The target, a TetR/AcrR family transcriptional regulator from Pseudomonadota: MRVSKEQAAANRERIVEQAARLFRERGFDGIGVAELMNNAGLTHGGFYGHFESKDQLMAEACEHAIGVTGKRWRKLLASDDGPSMDALAGRYLSRRHRDHPGDGCVLAALAGEATRQSPPVRGAFTRSVRRFIDLIDGALPGRRAALRRRKAVAATAAMVGGLILARAVDDDALSREILDAVHAELPGTTAPKP

The starting design, an 88-residue minibinder: DFEDLFDVLNDDDKELARAGTAESRRQLAAAVERKFNKAADKFDKRAAKKYKKGKKDGDDEEDIQDKIAKDFAKFEKKFKEKAKEKYG

The predicted pose of the binder on its target:
């Protein structure tokens, strides 16, 4: 079947969107091109009309996920009363985010796998880490830039690591304890949870 | 050439084919699908190398893409033929 240029572009976008979700849900190695294309309602052979390789799709899917979630995190910080680490941390370290990795942070879902990936994928992760650190840094109080930066780096690692651990354990009470503890220890948060 | 990609079609599933029940047919279909996905993954790794080589050689990218798509159609057709020949 012949498709228009507009339909081809829409199909390509759908493949990238589905891959971004499925890679976060299953890992890079947990899903192949055949299943990705089937989930997009397209033939396997159609993949080669859009992409050179699975590696290209992996990198584009990560960039897509970084873009979508980055807008969400920036919106949470831009609350009516100014930057809010409690709003960001509450959403990031939520049970909803823990339980729906396909809609969430690419760092928590895939950073452990990224070390074994090609330069384009690792480049996307570097940009994502840098952007998240910058986002936190801009939201933290304090006039001393180097100290604020160090706190932002540590907060990034704590949030990502906390979410990873909260997902990995099979004890829901321990999982919630991890999420709550990380939130409570983040700089720029004001209220202990009841 | 795809002949070594069909090695995933082995004798372990022949007992399912010979059983002839509705259950064994469902299990065989699932096993064949998993094997197809494994073979297709290997095809895709080779296709990525062919793409890279074609670009290095100065070939037109649309021509490379079209050839890989045609090669996949042949691979898929042959896989189905081999599976039917092996398992009935």
């Amino acid at each position: 079947m012949r498709v228009s240029k507009e339909q081809a572009a829409a199909n390509r976008e759908r493949i990238v969107e589905q891959a971004a979700r499925l890679f976060r849900e299953r890992g890079f190695d947990g899903i192949g091109v055949a299943e990705l294309m089937n989930n997009a309602g397209l033939t396997h052979g159609g993949f080669y009309g859009h992409f050179e390789s699975k590696d290209q799709l992996m990198a584009e899917a990560c960039e897509h996920a970084i873009g979508v979630t980055g807008k969400r995190w920036r919106k949470l910080l831009a609350s009516d009363d100014g930057p809010s680490m409690d709003a960001l941390a509450g959403r990031y370290l939520s049970r909803r985010h823990r339980d729906h990795p396909g809609d969430g942070c690419v760092l928590a879902a895939l950073a452990g796998e990224a070390t074994r990936q090609s330069p384009p994928v690792r480049g996307a992760f570097t940009r994502s880490v840098r952007r998240f650190i910058d986002l936190i840094d801009g939201a933290l109080p304090g006039r001393r830039a180097a100290l604020r930066r160090r706190k932002a780096v540590a907060a990034t690692a704590a949030m990502v690591g906390g979410l990873i651990l909260a997902r990995a354990v099979d004890d829901d009470a321990l999982s919630r304890e991890i999420l709550d503890a990380v939130h409570a220890e983040l700089p720029g948060t004001t209220a202990p949870k009841p | 050439d795809f002949e070594d990609l069909f090695d995933v079609l082995n004798d372990d599933d022949k007992e399912l084919a010979r059983a002839g029940t509705a259950e064994s047919r469902r299990q065989l279909a699932a096993a064949v699908e998993r094997k197809f996905n494994k073979a297709a993954d290997k095809f895709d790794k080779r296709a990525a190398k062919k793409y890279k080589k074609g670009k290095k050689d100065g070939d037109d990218e649309e021509d490379i893409q079209d050839k890989i798509a045609k090669d996949f159609a042949k691979f898929e057709k042959k896989f189905k033929e081999k599976a039917k020949e092996k398992y009935g």

The site was a largely helical patch around the target's H44 and Y48. From the binder's third helix, D44 hydrogen-bonded to both and rested against target V33. Binder A47, Q65 and I68 gathered around target Y48, and binder F72 leaned on target H44. Nearby, target E52 formed a salt bridge with binder K55 but also sat close to the like-charged binder E61.

Every structure and binding outcome here came from a prediction model, and none was measured. All mutations were made in the binder, and target residues are labelled as such.

Trial 1 made E3D in the first helix and D71N in the fourth, where neither original residue had a lasting contact with the target. The pair ranked better and was carried forward. The new residues had no lasting contacts either, but the binder shifted. F43 settled against target H44, and D41 formed a salt bridge with target K54 while nearing the negative target D29. Y51 let go of target E52. The new seating may account for the gain, though the contacts don't show how the mutations caused it.

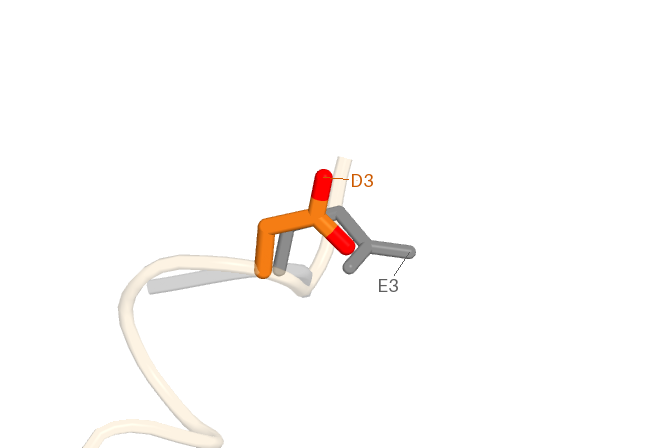
E3D with the old binder laid onto the new pose, the old side chain gray and the new one orange; target residues, blue in close-ups, are too distant to appear. The close-ups each come from a single predicted structure, whose polar contacts are dashed; the text goes by what most predictions agree on, which may be fewer bonds.

Trial 2 combined N37H and I68M. N37 had been hydrogen-bonded to the backbone of target G30, and I68 lay against target Y48. This variant ranked worse than the best design so far and was dropped. H37 touched target G30 without the bond, while M68 still reached target Y48. Q65 picked up target G46, but F43 left target H44 and D44 lost a backbone hydrogen bond with target Y48. Giving up hydrogen bonds for simple contact was probably a poor trade.

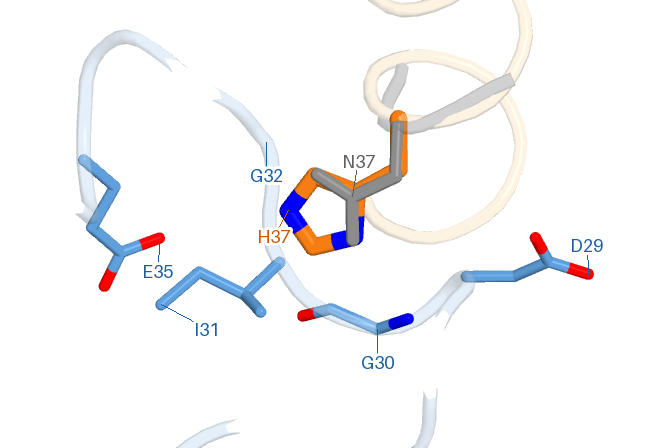
N37H beside target D29, G30, I31, G32 and E35.

In trial 3, E33K and K38A replaced two third-helix residues that had no consistent target partner. Together they were predicted to be helpful, and both were kept. K33 formed a salt bridge with target E35, while A38 stayed out of the interface. Turning a negative side chain positive near a target acid is the likeliest explanation, although E33K was never tried alone.

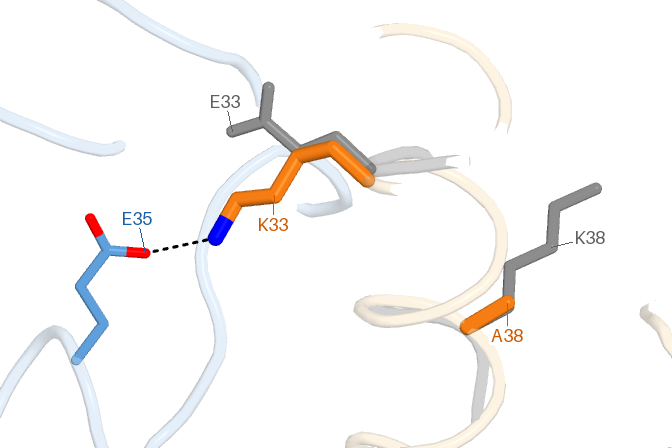
E33K and K38A with target E35.

Trial 4 paired F2L with A69S. F2 was outside the interface, and A69 only grazed target H44. The result ranked better and became the best design so far. L2 remained uninvolved, but S69 hydrogen-bonded to the backbone of target G45, and I68 now touched that glycine too. Glycine leaves its backbone accessible, which may make a small hydroxyl a good partner here. An indirect contribution from F2L remains possible.

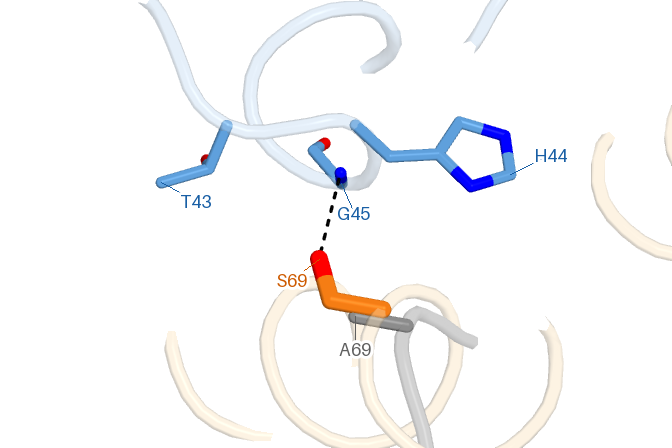
A69S near target T43, H44 and G45.

Trial 5 changed two phenylalanines with F43G and F72I. Both rings had rested on target H44, and F72 also met target A34. The variant ranked far worse and was discarded. The model could no longer place the binder with confidence, so there were no new contacts to read. Target H44 may depend on its aromatic neighbours, and glycine may also have loosened the third helix.

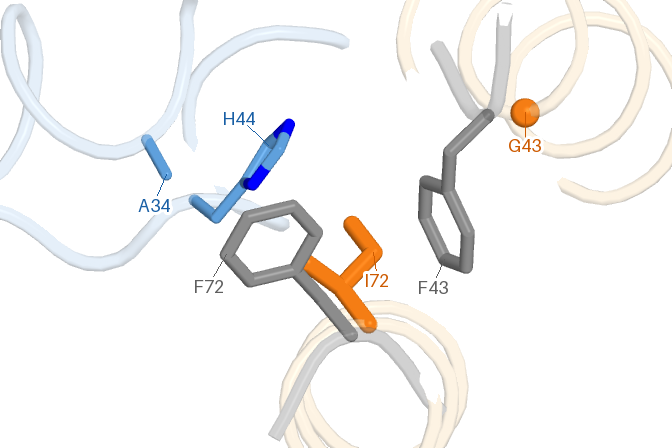
F72I and F43G with target A34 and H44.

Trial 6 tried N71D, restoring the original residue at a position off the interface, and F72Y, adding a hydroxyl to the ring beside target A34 and H44. The ranking was essentially unchanged, and neither mutation was adopted. Y72 kept both contacts, presumably because tyrosine offers the same flat six-membered ring.

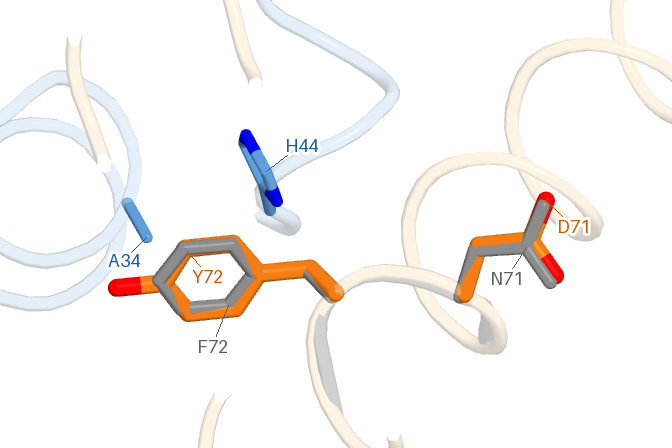
F72Y and N71D with target A34 and H44.

In trial 7, F72Y came with D44Y. Besides the ring on target A34 and H44, this changed the aspartate that touched target V33 and hydrogen-bonded to target H44 and Y48. The combination was predicted to be very harmful and was set aside, with no reliable binding arrangement emerging. Since F72Y had just been tolerated, suspicion falls on D44Y. A bulky ring probably could not fit where a short acid had linked two target side chains.

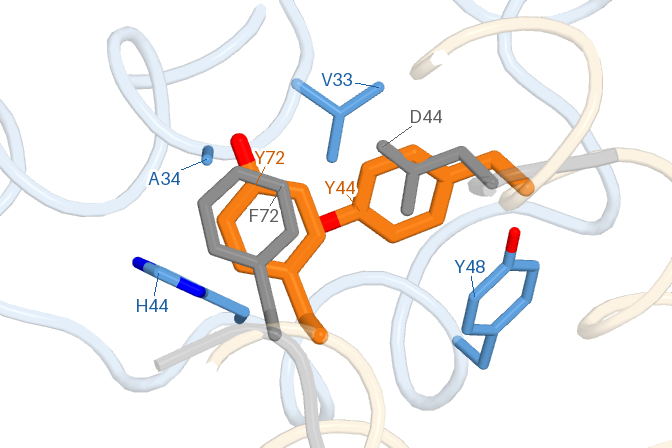
D44Y and F72Y among target V33, A34, H44 and Y48.

Trial 8 joined F72Y to E62Q. F72 lay on target A34 and H44 as before, while E62 held a salt bridge with target R2 and a hydrogen bond to the backbone of target M1. The pair was predicted to be harmless but no real help, so it was not kept. Y72 again preserved the ring's contacts, and Q62 merely brushed target M1. E62's bonds to the tip of the target chain therefore seemed dispensable.

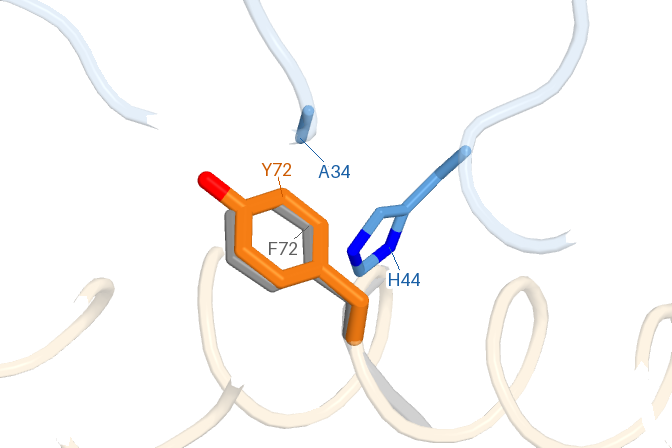
F72Y beside target A34 and H44.

Trial 9 made E62F and F72H, replacing the same acid near target M1 and R2 and the same ring on target A34 and H44. It ranked far worse and was rejected. F62 found no stable partner. H72 hydrogen-bonded to target H44 and touched target G45, but lost target A34. Losing E62's bonds had cost little in trial 8, so the trouble may have been the smaller, more polar ring at 72, an exposed greasy group at 62, or both.

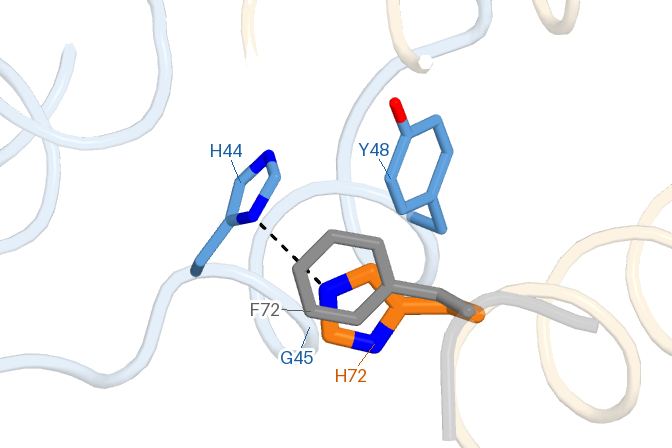
F72H near target H44, G45 and Y48, with the old binder laid onto the new pose.

Trial 10 introduced A22P and D41H. A22 had no regular target contact, whereas D41 paired with target K54 while lying near target D29. This design ranked worse and was not carried forward. Neither new residue engaged the target. The salt bridge may have been worth more than relief from the neighbouring negative charge, though proline could also have disturbed the third helix.

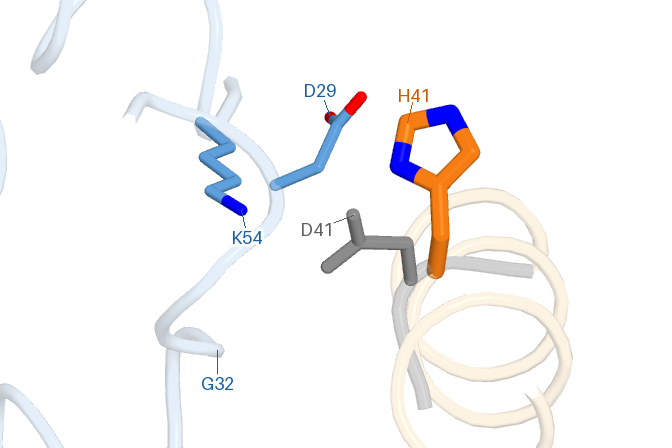
D41H with target D29, G32 and K54.

Trial 11 brought N37L and I68Y. N37 had bonded to the backbone of target G30, and I68 had nestled against target G45 and Y48. The prediction was that these were very harmful, and both were dropped. No trustworthy complex was produced. Leucine's side chain cannot form a hydrogen bond, and tyrosine may have been too large for isoleucine's space, so either could be responsible.

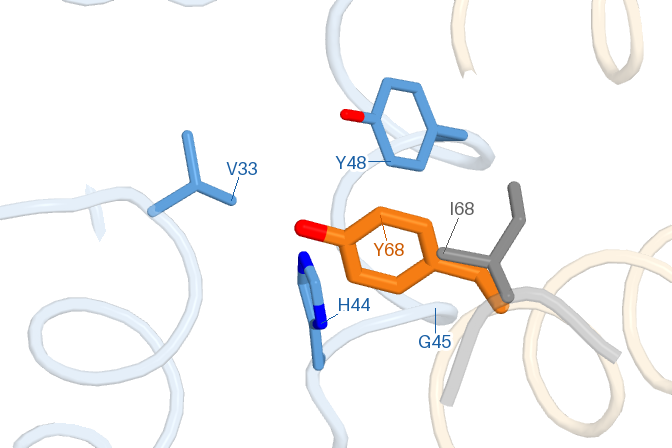
I68Y near target V33, H44, G45 and Y48, with the variant laid onto the earlier design's pose.

In trial 12, F43L replaced a ring resting on target H44, and Y51S replaced one resting on target Y48. The variant ranked far below the best design so far and was discarded. Its position on the target was too uncertain to interpret. Thinning the packing around both central target residues at once is a plausible cause.

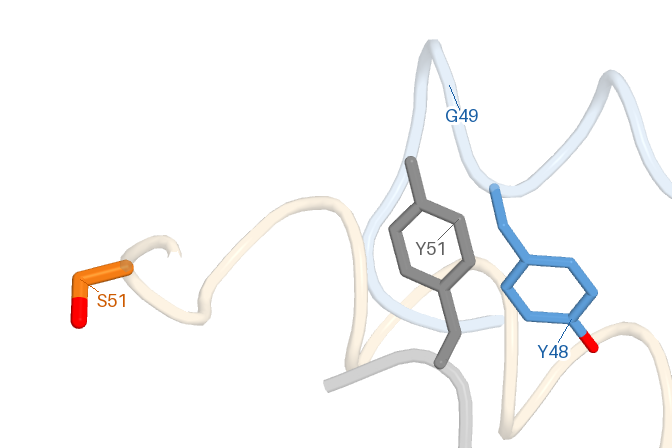
Y51S near target Y48 and G49, with the variant laid onto the earlier design's pose.

Trial 13 combined D44P and D60S. D44 had linked target H44 and Y48 alongside target V33, and D60, in a loop, had a salt bridge with target R2. A far worse ranking ruled the pair out, and the model found no convincing placement. Proline lacks aspartate's bonding groups and tends to kink helices, making it the stronger suspect, but the cost of D60S was not tested separately.

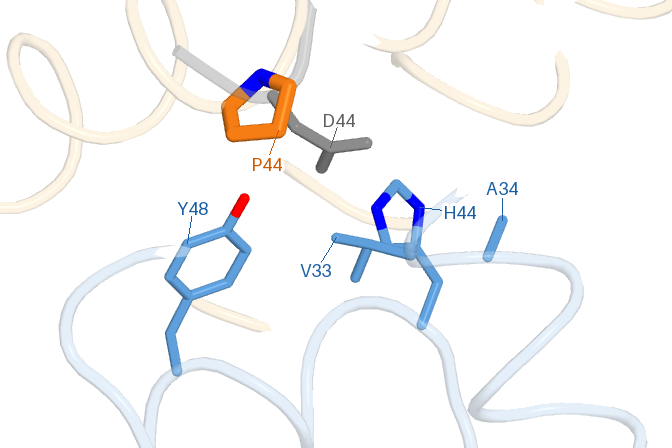
D44P among target V33, A34, H44 and Y48, with the variant laid onto the earlier design's pose.

Trial 14 applied N37L and D44S to two hydrogen-bonding residues, the first partnered with target G30 and the second with target H44 and Y48. These were predicted to do great harm and were not retained. L37 only skimmed target E35, and K33 lost its salt bridge to that residue. S44 still bonded to target Y48 but no longer reached target H44 or V33. Serine may be too short to span the site, although the losses around position 37 could matter as much.

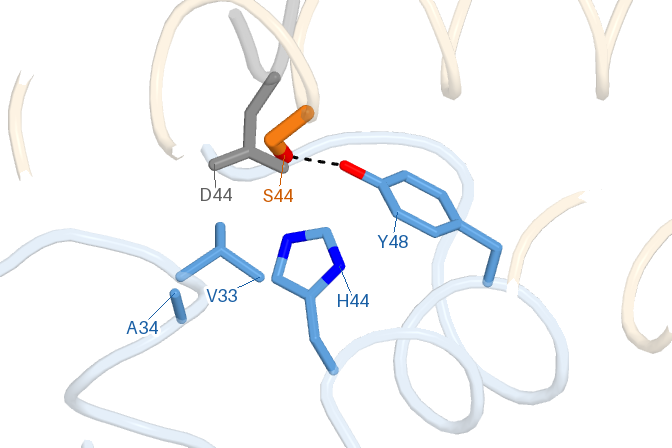
D44S with target V33, A34, H44 and Y48.

Trial 15 made D41P and Y51L, changing the salt-bridge partner of target K54 and a ring against target Y48. It ranked much worse, leaving the best design so far in place. The modelled complex was too doubtful to yield contacts. A lost charge pair, a proline within a helix and reduced aromatic packing could each have contributed.

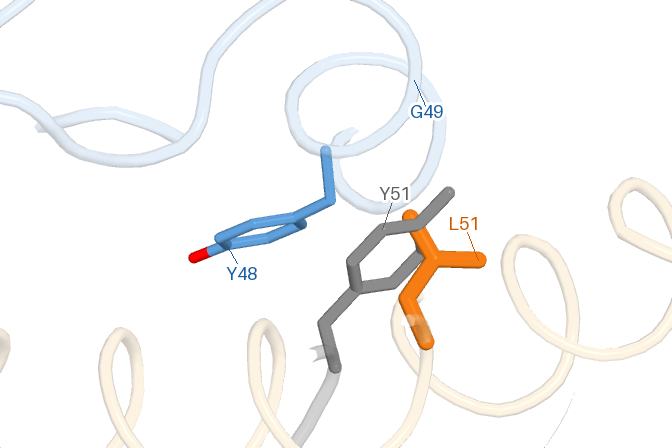
Y51L beside target Y48 and G49.

Trial 16 paired N37E with F72H. N37 had held the backbone of target G30, and F72 had covered target A34 and H44. The design ranked far worse and was rejected. The binder sat differently, with E37 close to the like-charged target E35. As in trial 9, H72 bonded to target H44 and touched target G45 while leaving target A34. Repulsion probably hurt, and the repeated pattern suggests that histidine is a poor substitute at 72, though it was never tried alone.

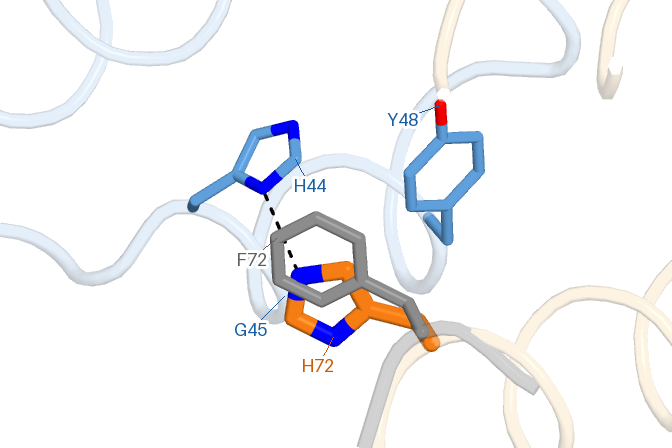
F72H near target H44, G45 and Y48, with the old binder laid onto the new pose.

The best design overall came from trial 4. It carried F2L, E3D, E33K, K38A, A69S and D71N, ranked far better than the start, and had a confidently predicted interface.

Its sequence: DLDDLFDVLNDDDKELARAGTAESRRQLAAAVKRKFNAAADKFDKRAAKKYKKGKKDGDDEEDIQDKISKNFAKFEKKFKEKAKEKYG

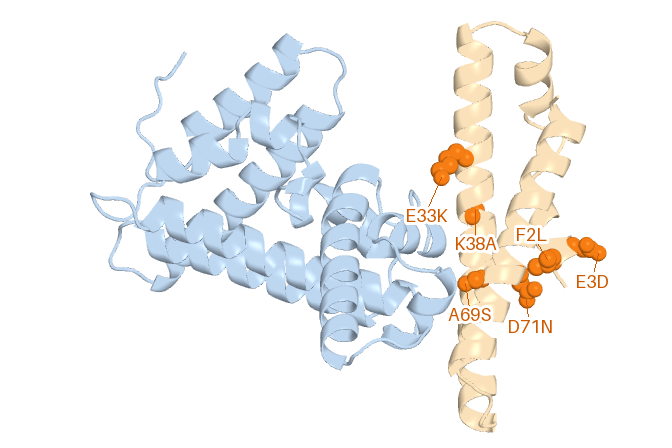
The whole final complex, with the target pale blue, the binder pale orange and the side chains that differ from the start as orange spheres.

Because the mutations came in pairs, the lessons for single positions are inferences. The predictions favor a binder that surrounds the target's H44 and Y48, with an aspartate at binder position 44 bonding to both. Around target H44 they favor F43 and a six-membered ring at 72, either phenylalanine or tyrosine. Around target Y48 they favor keeping Y51 and the compact, hydrophobic I68.

At the rim, the predictions favor small polar side chains facing glycine backbones, with N37 at target G30 and S69 at target G45. They also favor opposite charges, with K33 facing target E35 and D41 facing target K54, whereas E62's salt bridge to target R2 appeared optional. They disfavor proline or glycine within the third helix, bulky rings at 44 or 68, histidine at 72, an acid at 37 beside target E35, and stripping away the aromatic rings that flank target H44 and Y48.